Biochemist: The target is a DUF1642 domain-containing protein, with the sequence: MIKISDLKQGDVVRVLHDGEERDGIVTDVDREENQAEIDNGIQEFWYNPDQIVPVPMTEDRLINVLGFEKEEIPEGVKFKKGAFRIIVKDPGNYTNIDLWYREDHRHFNHALYLHELQNHHVDMTKVQLERSGAH

The starting minibinder is: MSRREARRLKRFIEAKGLEEVLANPVLRRLYDAAGEEARRLYRSGDYEAVKRLLRRALGRAAAQ

Folding the sequences together gives this model.
């Protein structure tokens, strides 16, 4: 179950709405009521934690949702956006990744969800990692 | 406006029909301040768009 305290505006998630999963972007967080307001593609609604579905990190989502540029390197695959780098040593396997920004480095021996990657990005760069093509 | 107050009003917008929403003095003022854009959406019957416009205005007001 996702924690409301782990979410912030701009985070990419999915929601369970009327028995259907929908793509979502977090627009607000209310820790007192333990809810997140999420734009579900049609309108914005307040959701409880059990209605919010974290989204796994995949190559398609890194490129097409978050706007990373892929580069093959001798060590595996690198995903780039500005000066921020994600190194995936075993292509297609996101359970062993490294995040780099300048001299700041974080290693993970488990997969991250998109919202967790977005949180690390803002921690490391002070810039929100937003869904690409957001207008 | 405080973020708590903005969130309370966002929940009010979610729970009520547009008639009740525009009867709220704070939301009415935000609607009036949005000018012709809000009026065009209302006249066209796109009430969810009016609600969305008001939610955005609340977010901006709470960010100041």
């Amino acid at each position: 179950m996702i924690k409301i305290s782990d979410l912030k505006q701009g985070d990419v998630v999915r929601v369970l709405h009327d028995g259907e999963e929908r793509d979502g972007i977090v627009t607000d967080v209310d820790r007192e009521e333990n809810q997140a307001e999420i734009d579900n593609g049609i309108q914005e609604f307040w959701y409880n934690p059990d209605q919010i579905v974290p989204v796994p990190m995949t190559e398609d989502r890194l490129i097409n949702v978050l706007g990373f540029e892929k580069e093959e390197i001798p060590e595996g695959v690198k995903f780039k956006k500005g000066a921020f780098r994600i190194i995936v040593k075993d292509p297609g396997n996101y359970t062993n990744i490294d995040l780099w920004y300048r001299e700041d480095h974080r290693h993970f021996n488990h997969a991250l969800y998109l919202h967790e990657l977005q949180n690390h990005h803002v921690d490391m760069t002070k810039v929100q990692l937003e869904r690409s093509g957001a207008h | 406006m405080s973020r708590r107050e903005a969130r309370r009003l966002k929940r009010f917008i979610e729970a009520k029909g547009l008639e009740e929403v525009l009867a709220n003095p704070v939301l009415r003022r935000l609607y009036d301040a949005a000018g012709e854009e809000a009026r065009r959406l209302y006249r066209s019957g796109d009430y969810e768009a009016v609600k969305r416009l008001l939610r955005r205005a609340l977010g901006r007001a709470a960010a100041q």

All structures, and all verdicts on whether a change helps or hurts binding, are computed rather than measured. What does K10R do in the binder?

Structural biologist: K10R is predicted to be harmful. In the starting design, our template, K10 sits on helix 1 and forms salt bridges with the target's D28 and E37. Arginine keeps the positive charge, yet the mutant cannot be placed reliably on the target. Its longer side chain and broader tip may fit poorly there, but that is an inference. We keep K10.

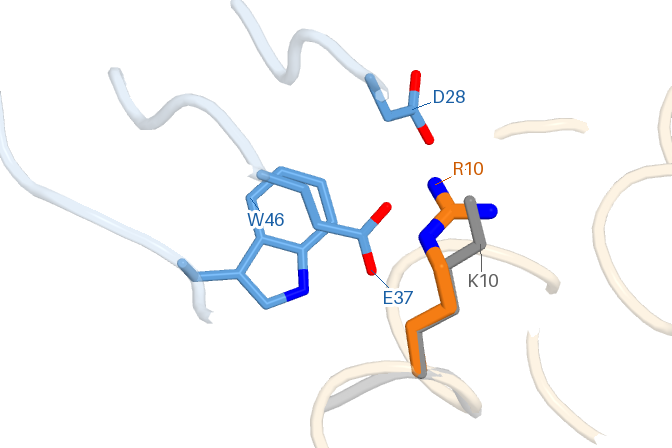
K10R near target D28, E37 and W46, with the old side chain in gray, the new one in orange and target residues in blue. Throughout, dashed lines are the polar contacts of just the one model drawn; a bond that most other predictions lack is treated as absent in the text.

Biochemist: What about E14Q/V26I/R55Y?

Structural biologist: That combination is predicted to be very helpful. On binder helix 5, R55 makes a salt bridge with target E44. Tyrosine still lies against E44, but hydrogen-bonds to its backbone and to target E37 and W46. On helix 1, Q14 retains the glutamate's contact with target F45 and its hydrogen bond to the W46 backbone, and also rests against W46. Position 26, on helix 3, has no lasting target contact with either side chain.

The salt bridges from binder K10 to target D28 and from binder R56 to target E44 disappear. Added packing and one less acid facing an acidic surface may outweigh that, though no single mutation can take the credit. This mutant becomes the template.

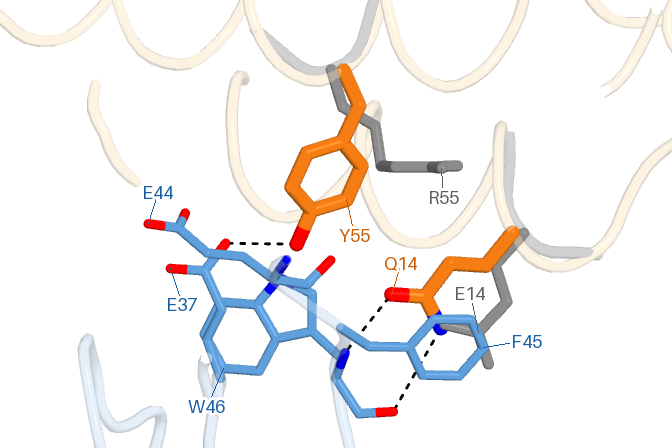
R55Y and E14Q with target E37, E44, F45 and W46.

Biochemist: How does R7T/R11D/Q14H fare?

Structural biologist: It is predicted to be very harmful. All three positions are on helix 1. In the template, R7 pairs with target D28 and hydrogen-bonds to the V29 backbone, R11 pairs with target D30, and both join Q14 against target W46. The mutant has no dependable bound arrangement. Losing both arginines and putting an aspartate near target D30 probably spoils the charge match, but the histidine's share is unknown. The template stays.

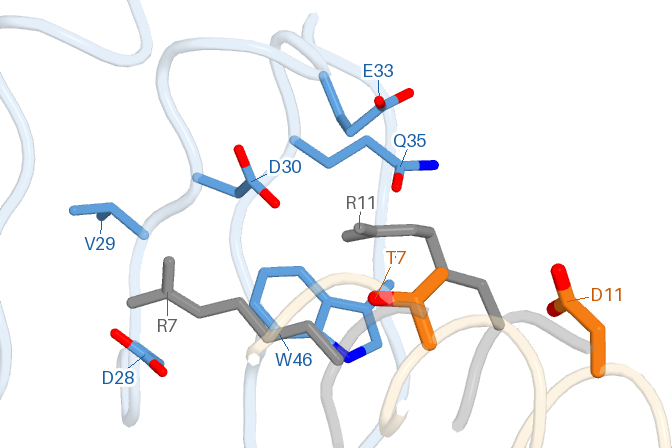
R7T and R11D beside target D28, V29, D30, E33, Q35 and W46.

Biochemist: And E48R/L53F/Y55R, all on helix 5?

Structural biologist: This set is also predicted to be strongly harmful, and we leave it behind. Binder E48 and L53 have no stable target contacts in the template, whereas Y55 engages target E37, E44 and W46. That makes the lost tyrosine the natural suspect. However, the mutant's position on the target is uncertain, and the other mutations could disturb the binder itself.

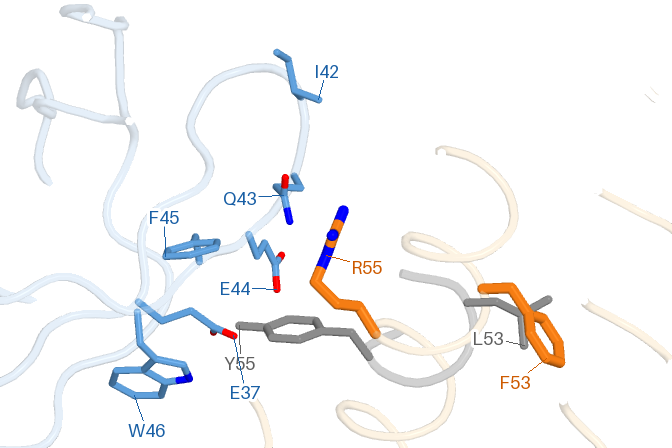
Y55R and L53F with target E37 and the stretch from I42 to W46.

Biochemist: What happens with G59T?

Structural biologist: G59T is predicted to be helpful. The glycine, on helix 5, makes no consistent contact with the target. Threonine just grazes target E44, and binder Y55, a turn away, now also presses against target E37. Such a light touch hardly explains the gain alone. Replacing a flexible glycine may steady the helix or help seat the tyrosine. T59 joins the template.

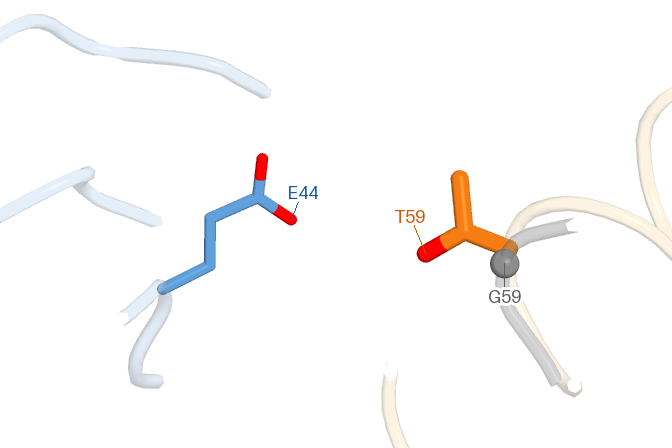
G59T next to target E44.

Biochemist: What does R4I/R7E/R11Q give?

Structural biologist: A mutant whose changes are predicted to be severely harmful. These helix 1 arginines form salt bridges with the target: R4 with E32, R7 with D28 and R11 with D30. None of the replacements is positive, and no trustworthy complex emerges. The acidic patch probably loses its countercharges and repels the new glutamate, although the individual effects cannot be separated. The arginines stay.

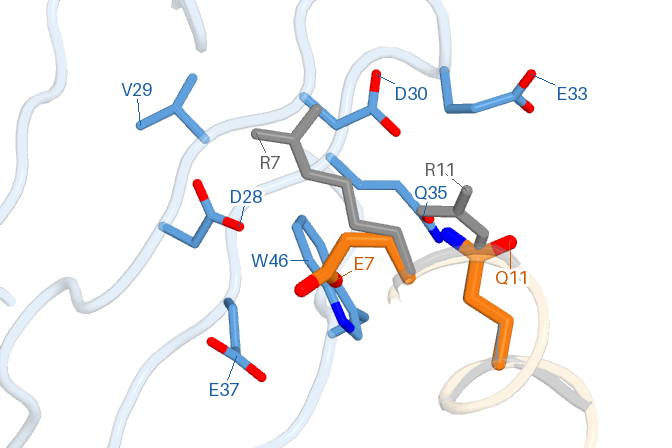
R7E and R11Q with target residues including D28, D30, Q35 and W46.

Biochemist: How about Q14R alone?

Structural biologist: It is predicted to be harmful. Binder Q14 lies against target F45 and W46 and hydrogen-bonds to the W46 backbone. Arginine still touches F45, but bonds to the target's E44 backbone instead. Both it and binder Y55 lose their packing against W46. Glutamine seems to have a better reach for this strand, so positive charge is not useful everywhere on this acidic target. The template keeps Q14.

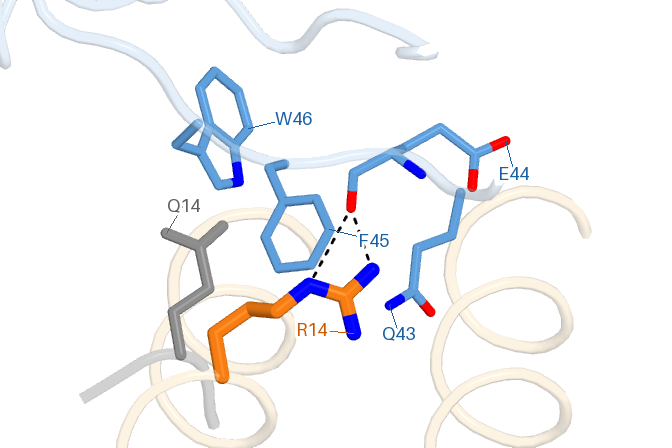
Q14R alongside target Q43, E44, F45 and W46.

Biochemist: And R7H?

Structural biologist: That mutation is predicted to be harmful too. Histidine hydrogen-bonds to target D30 and Q35 and touches E33 and W46, but it gives up the arginine's salt bridge to D28 and its bond to the V29 backbone. Binder R11 also shifts, swapping its salt bridge from target D30 to E33 and leaving W46. The shorter, mostly neutral side chain apparently cannot replace arginine's reach and charge, so R7 remains.

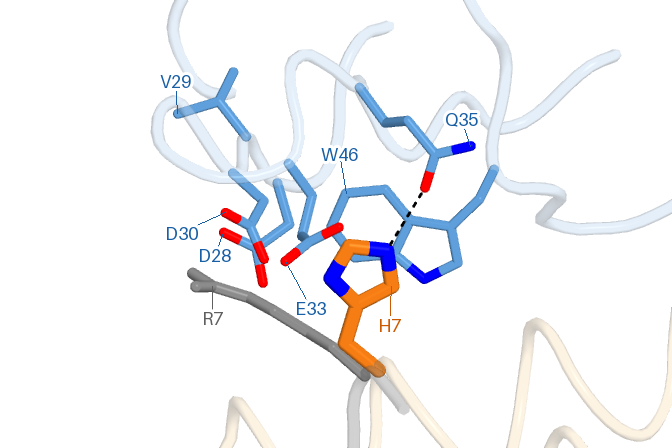
R7H among target D28, V29, D30, E33, Q35 and W46.

Biochemist: What is the verdict on R3E/A33S/Y55R?

Structural biologist: Very harmful, by prediction. In the current template, R3 on helix 1 forms a salt bridge with target D28, A33 on helix 3 has no persistent target contact, and Y55 sits against target E37, E44 and W46. No reliable placement is found for the mutant. Either the charge reversal or the missing ring could be responsible, or both. The template is unchanged.

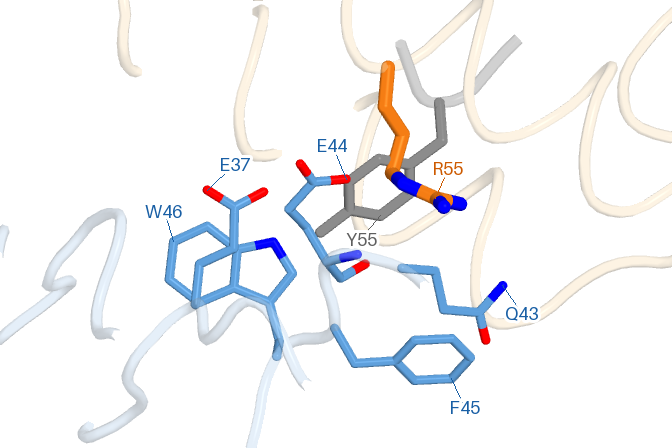
Y55R with target E37, Q43, E44, F45 and W46.

Biochemist: How does A6L/E48R/Y55R compare?

Structural biologist: It is likewise predicted to be highly harmful. Binder position 6, on helix 1, makes no regular contact before or after, and R48 only brushes target Q43. R55 forms a salt bridge with target E37 and contacts E44, but loses the tyrosine's hydrogen bond and packing with W46. Elsewhere, binder K10 regains target D28, while binder R52 pairs with target D39 and bonds to the I42 backbone. The new salt bridges seem not to make up for the ring, though the accompanying mutations may contribute. None is carried forward.

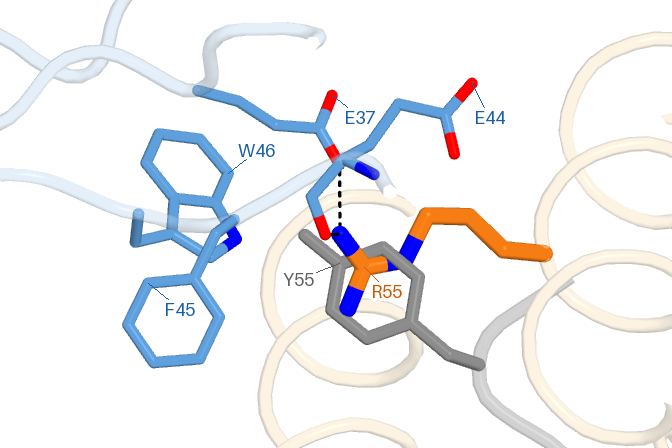
Y55R facing target E37, E44, F45 and W46.

Biochemist: What about Y55W?

Structural biologist: Y55W is predicted to be helpful. Tryptophan keeps the tyrosine's close contact with target E37, E44 and W46 and extends it to F45. Its hydrogen bonds go to E37 and E44, where the tyrosine's go to E37 and W46. Binder K10 also settles against target E37. The larger ring probably covers this surface more fully while still offering a hydrogen-bond donor. The template now carries W55.

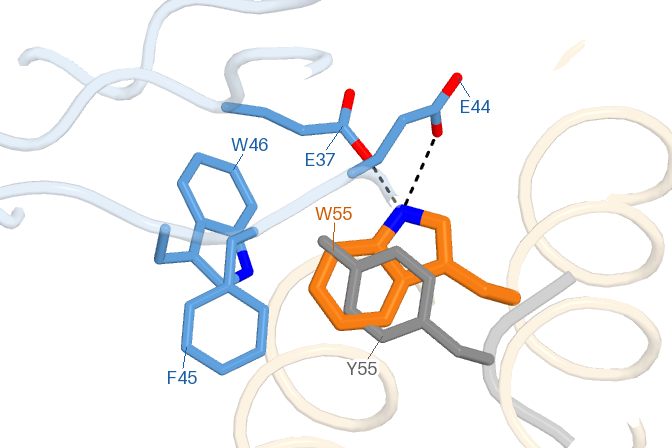
Y55W beside target E37, E44, F45 and W46.

Biochemist: And K10H/R11Y/R52V?

Structural biologist: Together they are predicted to be very harmful. Binder H10 touches and hydrogen-bonds to target W46, but lacks the lysine's salt bridge to E37. Binder Y11 keeps contact with target E33, Q35 and W46, but has a hydrogen bond to D30 in place of a salt bridge. On helix 5, V52 only skims target Q43, where R52 rests against it, and W55 loses its hydrogen bond to target E44. The lost charge pairs are a plausible cause, since much of the other contact survives. We keep the template.

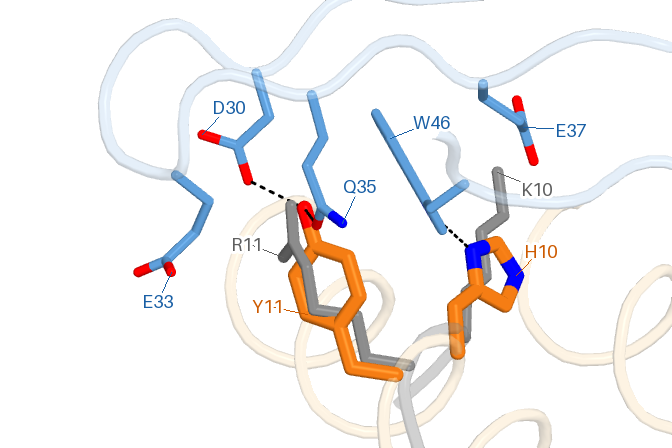
R11Y and K10H with target D30, E33, Q35, E37 and W46.

Biochemist: What does W55R do by itself?

Structural biologist: It is predicted to be strongly harmful. Arginine hydrogen-bonds to target Q43 and the E44 backbone, but the ring's packing across E37, E44, F45 and W46 is gone, as is its bond to E37. Binder K10 also comes away from target W46. Because this mutant isolates position 55, it supports the inference that the site prefers an aromatic face to a positive charge. W55 stays.

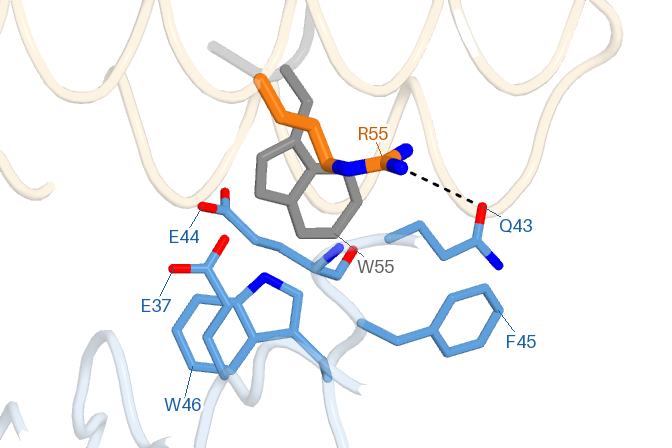
W55R near target E37, Q43, E44, F45 and W46.

Biochemist: How does K10T/R11I/Q14E come out?

Structural biologist: Those mutations are predicted to be severely harmful, and the template stands. Threonine and isoleucine cannot form the salt bridges that binder K10 and R11 make with target E37 and D30. Q14E adds an acid where the glutamine meets target F45 and W46. Helix 1 probably becomes a poorer electrostatic partner, but the complex is too uncertain for new contacts to be read.

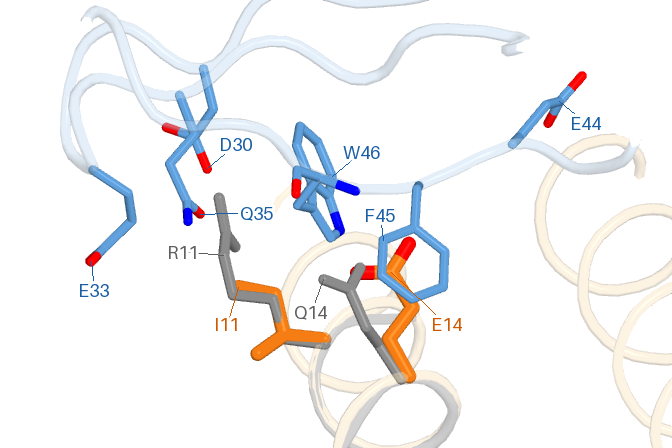
R11I and Q14E with target D30, E33, Q35, E44, F45 and W46.

Biochemist: What about K10A/Q14E/W55R?

Structural biologist: Again the set is predicted to be very harmful. In the template, all three binder residues lie against target W46, and K10 and W55 also engage target E37. The mutant has no well-defined position on the target. W55R is costly even alone, and removing the lysine and adding an acid may compound that. We take none of them.

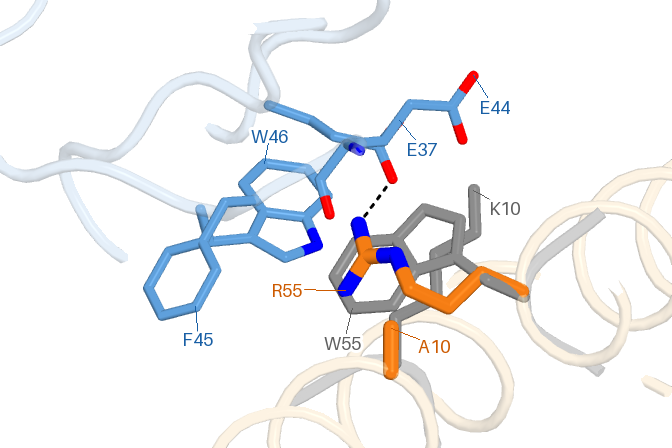
W55R and K10A beside target E37, E44, F45 and W46.

Biochemist: And E48H?

Structural biologist: E48H is predicted to be harmless, leaving binding about the same. Binder E48 has only a glancing contact with target Q43, and histidine makes no sustained one. Binder W55 loses its hydrogen bond to target E44 at no evident cost, which suggests that this bond matters less than the ring's packing. With nothing gained, the template keeps E48.

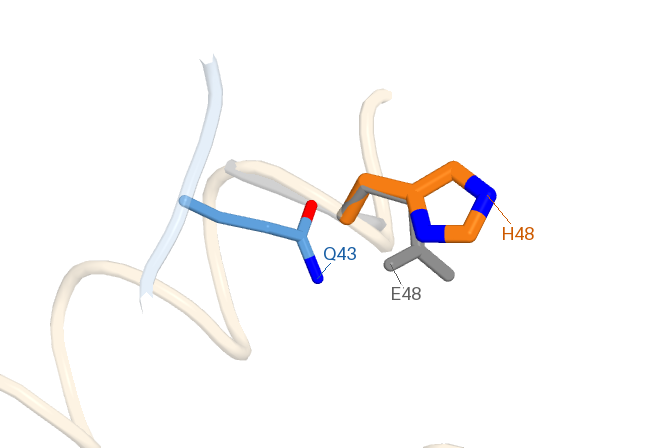
E48H near target Q43.

Biochemist: Which design ranks best overall?

Structural biologist: The one carrying E14Q/V26I/R55W/G59T relative to the start. It is predicted to bind far better than the starting design, and its interface is modelled with confidence.

Its sequence is: MSRREARRLKRFIQAKGLEEVLANPILRRLYDAAGEEARRLYRSGDYEAVKRLLWRALTRAAAQ

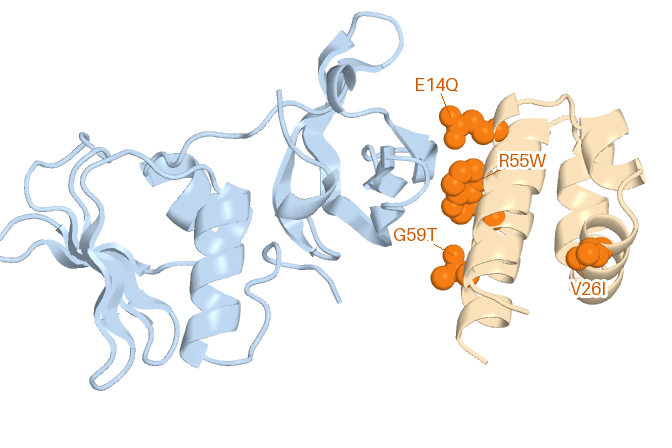
The whole final complex, with the target in pale blue, the binder in pale orange and the side chains that differ from the start as orange spheres.

Biochemist: So what does this target want from a binder?

Structural biologist: The predictions favor long, positive side chains along helix 1, each facing an acid. Binder R3 and R7 pair with target D28, R4 with target E32, K10 with target E37 and R11 with target D30. Single mutants favor arginine over histidine at position 7 and lysine over arginine at position 10. The evidence for R3, R4 and R11 comes only from their contacts and from combined mutations.

They also favor close packing around target W46, which binder R7, K10, R11, Q14 and W55 all touch. Position 14 does best with a neutral glutamine that bonds to the target's backbone. Position 55 does best with a large aromatic ring that can donate a hydrogen bond, tryptophan ahead of tyrosine. Nearby on helix 5, R52 rests on target Q43, threonine is preferred to glycine at 59, and position 48 tolerates histidine.

The predictions argue against neutralizing or reversing the positive charges on helix 1, and against putting arginine at 14 or 55 simply because the target is acidic.